The starting design was a nanobody that sat mostly against the loops of its target, a DUF4440 domain-containing protein.

Target sequence: MDPAVADVLDALTRGDYAALRPMLHPYLRWTDNGETIRGRTKVLAHLAANPTDEPPVAVELRDGQIYRWTVPERELP

Starting nanobody: QVQLVESGGGLVQAGGSLRLSCAASGFTGSLIIMGWYRQAPGKQRELVAAIRRHGRTNYADFVEGRFTISRGNAKNTVYLQMNSLSVEDTAVYYCATTIYSSSSGDSDYWGQGTQVTVSS

The two are predicted to dock like this:
């Protein structure tokens, strides 16, 4: 696992959004269960309101920060 | 210990309405999707409707706009508003959910079911 991804997941598990902020690119795209949220400020607000530690299936880094983060949509069994 | 408790089933005349409720408790992790299945005697259980943590919904084709799935303010409760019911909707309705946790990954849970009976 990429260390940058591991650090994000650890911060998510702890709910430590202050630690998360410098890991995120200002213009990142965060896709969570089929919904894409654009921008670091909006993503942090979303995560605070909807805590999660779901692992991504796709990640893109830019300048050492998360630029794209994708958690796939799930189906009922 | 995870529990899904359904309520709101019963007997209703054709053309009538019922609202089913399902409340989840006793879990750790995230409820990523909740929904309803139904099973009539002698038939396979079939998906009716699902709602995801962020509000996106999907419905089986047979619903034909008659049912609406929604989540309660607490986000641990799901509702199924059932309108324009017909005898073909008679079944046991089961609440189901998938919960994600970092320790166990995705785990599926089922309620005990609630009977819906539509009389002609």
């Amino acid at each position: 696992m990429d260390p940058a991804v591991a650090d994000v997941l650890d911060a998510l598990t702890r709910g430590d959004y202050a630690a998360l902020r410098p890991m995120l690119h200002p213009y990142l795209r965060w896709t969570d269960n089929g919904e894409t949220i654009r921008g670091r400020t909006k993503v942090l607000a979303h995560l605070a309101a909807n805590p999660t530690d779901e692992p991504p299936v796709a990640v893109e880094l830019r300048d050492g920060q998360i630029y794209r983060w994708t958690v796939p949509e799930r189906e009922l069994p | 210990q995870v529990q899904l408790v359904e309520s709101g089933g019963g007997l209703v005349q054709a053309g009538g309405s019922l609202r089913l409720s399902c409340a989840a408790s006793g879990f750790t992790g995230s409820l990523i999707i909740m929904g309803w299945y139904r099973q009539a005697p002698g038939k396979q259980r079939e998906l009716v409707a699902a709602i995801r943590r962020h509000g996106r919904t999907n419905y089986a084709d047979f619903v034909e706009g008659r049912f609406t799935i929604s989540r309660g303010n607490a986000k641990n409760t799901v509702y199924l508003q059932m309108n324009s019911l017909s005898v073909e909707d008679t079944a046991v309705y089961y609440c189901a959910t998938t919960i994600y946790s970092s320790s166990s990954g995705d785990s599926d849970y089922w309620g005990q079911g609630t009977q819906v009976t539509v009389s002609s």

With each chain numbered sequentially, rather than by an antibody scheme, the binder's CDR2 arginines R52, R53 and R56 faced acidic target residues. Its CDR1 and framework met the target's tail around L76, while CDR3 reached target D53 to P55, R74 and P77. Every structure and outcome we'll discuss was computed, not measured at the bench.

## Round 1: Y100E

Glutamate replaced the binder's Y100, a CDR3 ring lying against target D53, E54 and P55. The result was a large predicted loss. No reliable pose emerged, probably because the swap removed the ring and put a negative charge beside two acids.

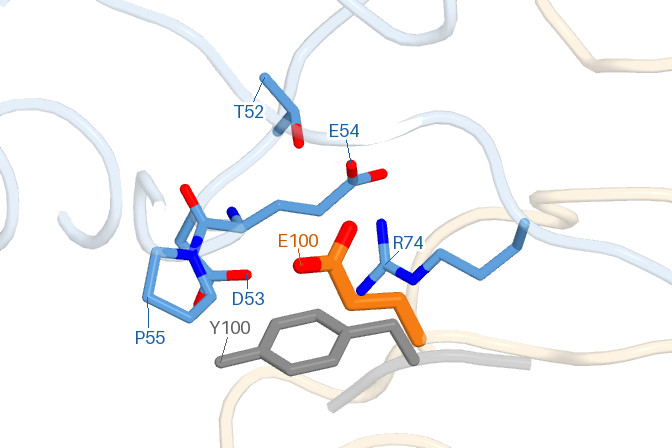
Y100E laid onto the earlier pose, with the old side chain gray, the new one orange, and target residues including D53, E54 and P55 blue. Only one of the repeated predictions is pictured each time, with dashes for its possible hydrogen bonds; the text follows the consensus of the predictions, so the two can differ.

## Round 2: I33N

In CDR1, I33 rested on target E75 and L76. Asparagine there was predicted to be harmless but no better, so isoleucine stayed. It kept the L76 contact and hydrogen-bonded to the E75 backbone, perhaps offsetting the lost hydrophobic surface.

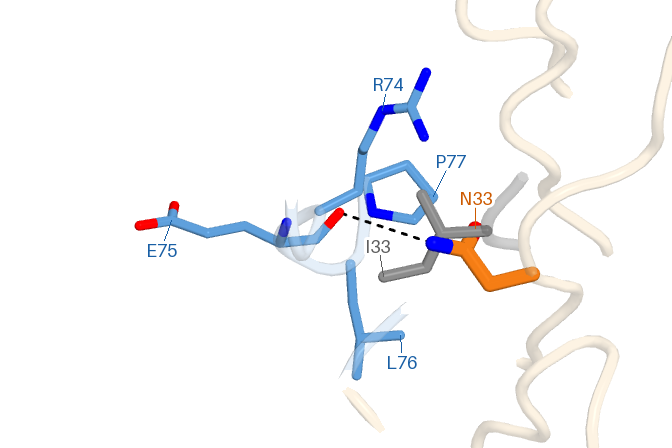
I33N beside target E75 and L76.

## Round 3: H54T

The binder's H54, in CDR2, touched and hydrogen-bonded to target D32. With threonine, the design was predicted to bind far more tightly and became the current lead. Threonine fitted against the target's strand residues D32 and E35, hydrogen-bonding to the latter, which binder R56 now also touched. A compact, branched side chain seemed to suit this spot.

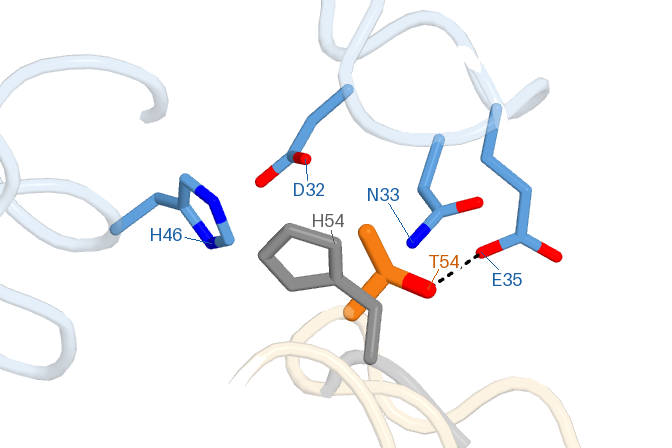
H54T beside target D32 and E35.

## Round 4: T54S

Serine removed a methyl group from that threonine, which lay against target D32 and E35. The swap was predicted to be very harmful. Serine still touched E35 but lost the hydrogen bond and the D32 contact, suggesting that the methyl filled space and oriented the hydroxyl.

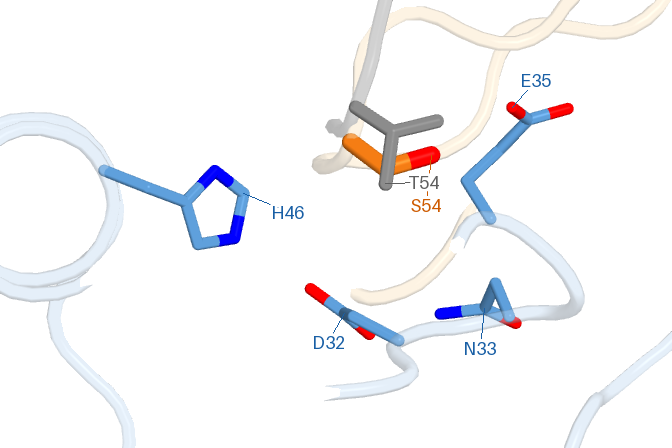
T54S beside target D32 and E35.

## Round 5: R53L

The binder's R53 formed salt bridges with target D32 and E54 and touched N50, though it lay near the target's positive R74. Leucine was expected to make a far weaker binder. The variant could not be placed reliably, probably because leucine cannot pair with either acid.

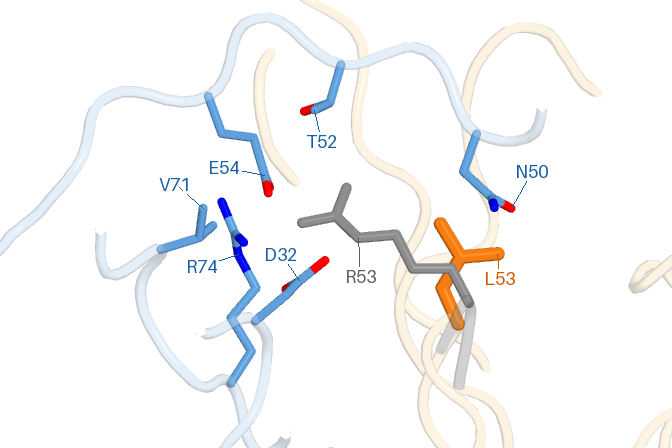
R53L among target D32, N50, E54 and R74.

## Round 6: I33V

Valine shortened the binder's I33, which in the current lead touched target R74, L76 and P77. This was a predicted loss. Only the L76 contact survived, so valine apparently lacked the reach.

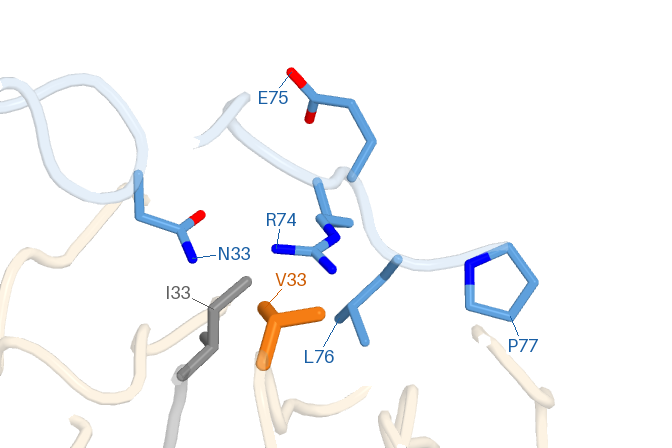
I33V beside target R74, L76 and P77.

## Round 7: R53S

Serine then replaced binder R53, the partner of target D32 and E54. The design was predicted to bind more weakly. Serine only grazed target D32, H46 and N50, and the missing salt bridges were the likely cost.

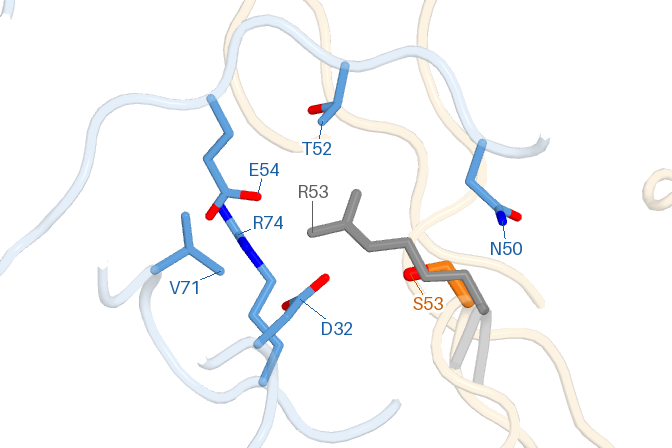
R53S among target D32, N50 and E54.

## Round 8: I32S

The binder's I32, in CDR1, leaned on target R74. Swapping in serine was predicted to be harmful. Serine kept that contact and added a hydrogen bond to target N33, but binder A50 and R56 lost their packing against target L76 and E35, respectively. That rearrangement may have outweighed the gains.

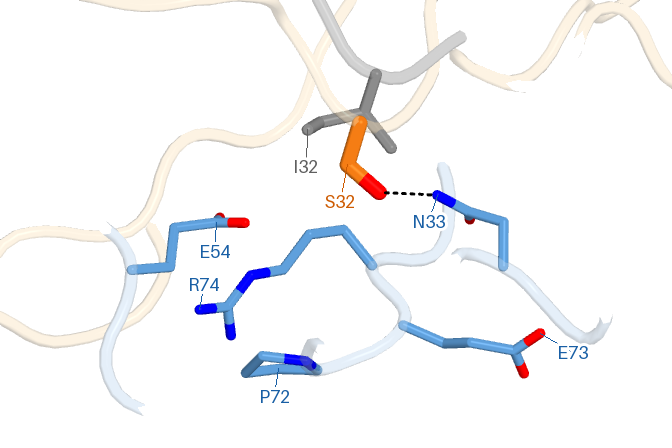
I32S beside target N33 and R74.

## Round 9: Y100G

Glycine stripped away the binder's Y100 side chain, then resting on target E54 and P55. A large predicted loss followed, with no dependable pose. Since glycine added no charge, the ring itself probably mattered, though a floppier CDR3 could have contributed.

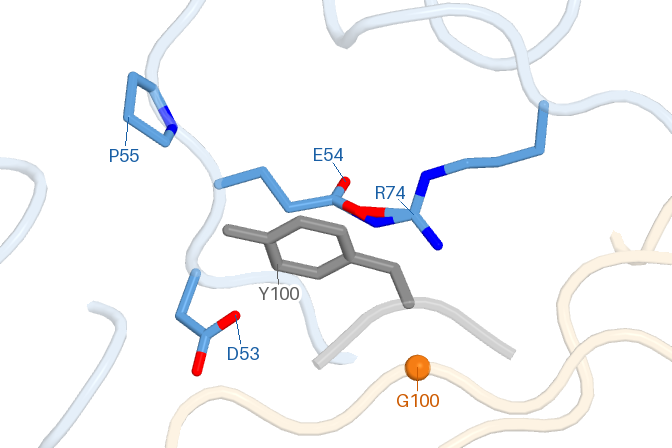
Y100G beside target D53, E54 and P55.

## Round 10: R52F

The binder's R52 hydrogen-bonded to target N33 and the R74 backbone. Phenylalanine was predicted to make little difference and was not kept. Its ring lay against target N33 and L76, so packing could apparently stand in for polar contacts.

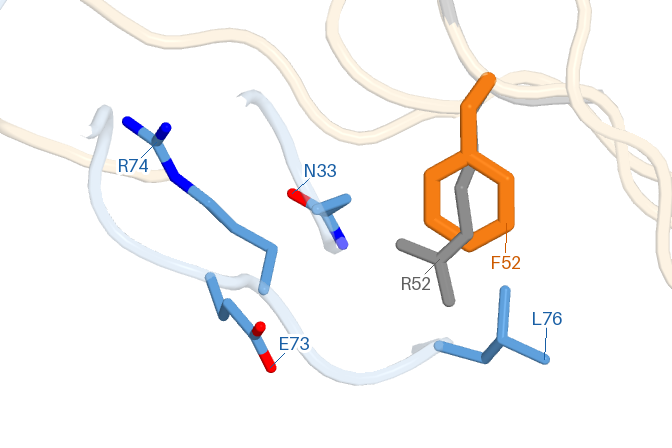
R52F among target N33, R74 and L76.

## Round 11: A50I

Isoleucine enlarged the binder's A50, a CDR2 residue touching target L76. The variant was expected to be a weaker binder. Isoleucine reached only that same leucine, while binder R56 lost contact with target E35. The added bulk may have nudged the interface out of its fit.

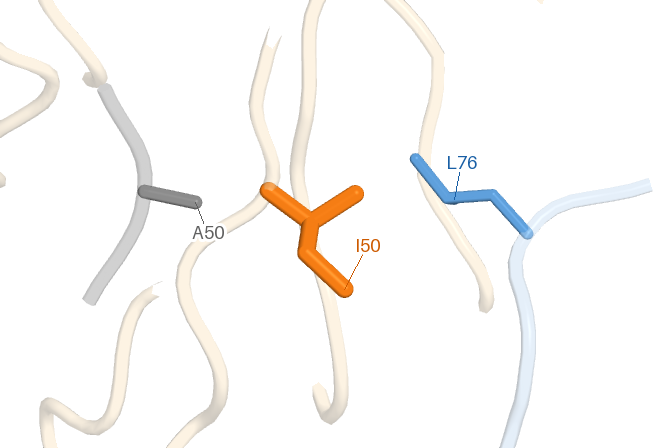
A50I beside target L76.

## Round 12: R56K

The binder's R56 lay along target E35 and formed a salt bridge with E73. Lysine brought a predicted loss. The bridge survived but the E35 contact did not, suggesting that arginine's shape mattered beyond its charge.

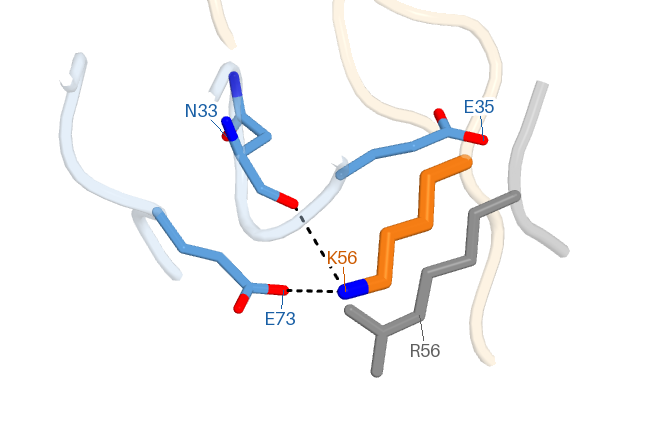
R56K beside target E35 and E73.

## Round 13: D106Y

In CDR3, D106 touched target R74 and formed a salt bridge with it. Tyrosine was predicted to be helpful and joined H54T in the current lead. It rested against target E54 and R74 and hydrogen-bonded to E54. That broader contact seemingly outweighed the salt bridge and other losses, including binder T54's hydrogen bond to target E35.

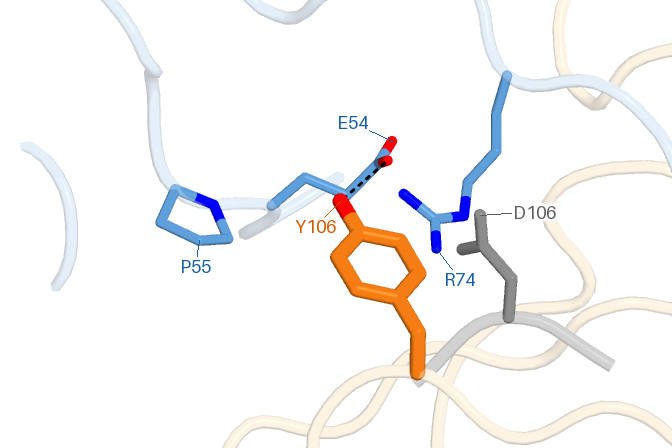
D106Y among target E54, P55 and R74.

## Round 14: I33R

Arginine replaced the binder's I33, now against target E75 and L76. The design was predicted to bind far more weakly, and no trustworthy pose was found. Despite the nearby acid, a long, charged side chain probably could not fit.

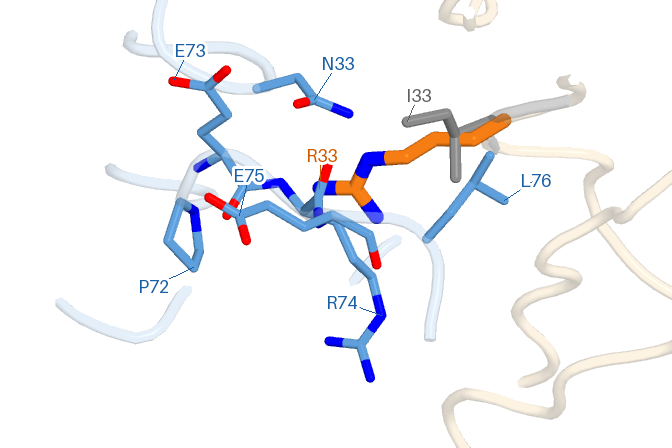
I33R laid onto the earlier pose, near target E75 and L76.

## Round 15: R52W

In the current lead, binder R52 paired with target E73 and hydrogen-bonded to N33 and the R74 backbone. Tryptophan left predicted binding about level, so arginine stayed. It touched N33 and kept the backbone bond, which again suggested that a large side chain could serve without a charge.

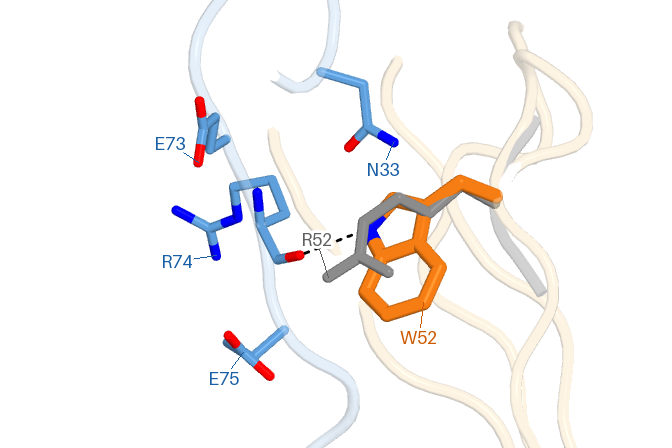
R52W among target N33, E73 and R74.

## Round 16: R53Q

The binder's R53 now bridged target D32 and E54, touched T52 and hydrogen-bonded to the N50 backbone. Glutamine was predicted to be very harmful. It merely brushed target N50, P51 and T52, so polarity alone appeared insufficient.

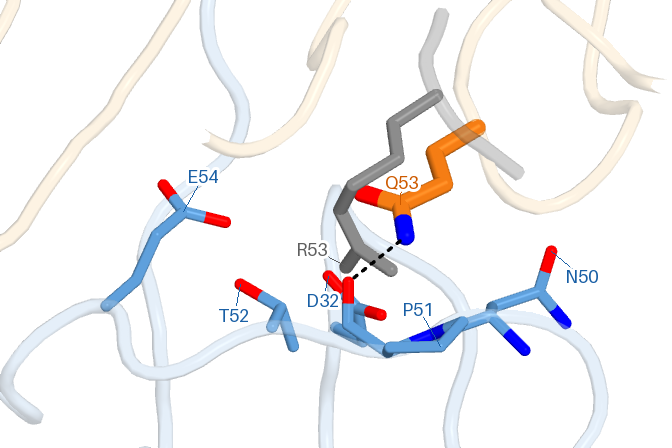
R53Q among target D32, N50, T52 and E54.

## Round 17: R53I

Isoleucine replaced that same binder arginine, paired with target D32 and E54. The predicted loss was large. Isoleucine made only glancing contact with target N33, N50 and P51, presumably lacking both the length and the charge to engage the acids.

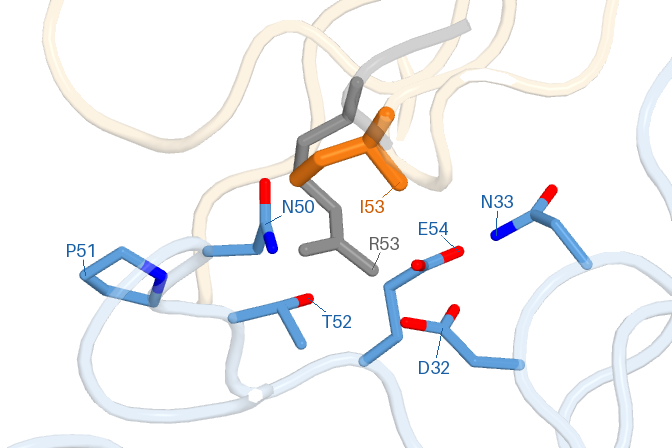
R53I among target D32, N33, N50 and E54.

## What the predictions favored

The best design carried H54T and D106Y and was predicted to bind far more tightly than the start, with moderate confidence in its modelled interface.

Final sequence: QVQLVESGGGLVQAGGSLRLSCAASGFTGSLIIMGWYRQAPGKQRELVAAIRRTGRTNYADFVEGRFTISRGNAKNTVYLQMNSLSVEDTAVYYCATTIYSSSSGYSDYWGQGTQVTVSS

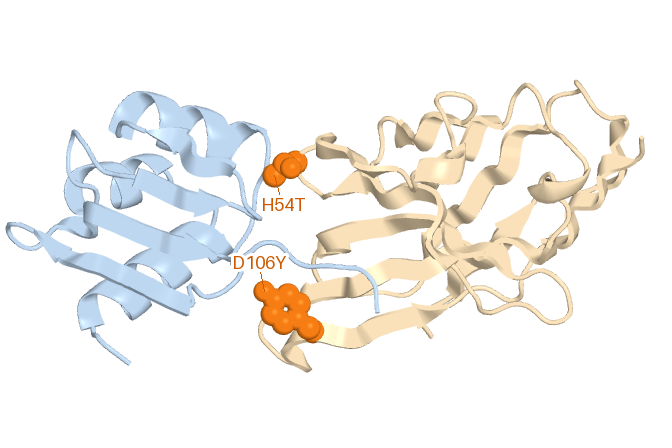
The final complex, with the target pale blue, the binder pale orange and the side chains changed by H54T and D106Y as orange spheres.

So what did this target want? The predictions favored arginine at binder position 53, bridging target D32 and E54, and at 56, facing target E73. They favored tyrosines at binder positions 100 and 106, covering the target's D53 to P55 loop and R74. Threonine was preferred at binder position 54, although the final design's contacts did not explain why.

Along the target's tail, the binder did best with isoleucine at 32, isoleucine or asparagine at 33, and a small alanine at 50, while 52 accepted arginine or an aromatic ring. The binder swaps to avoid were those that neutralized 53, removed the ring at 100, put serine at 32 or 54, enlarged 50, or placed lysine at 56 or valine or arginine at 33.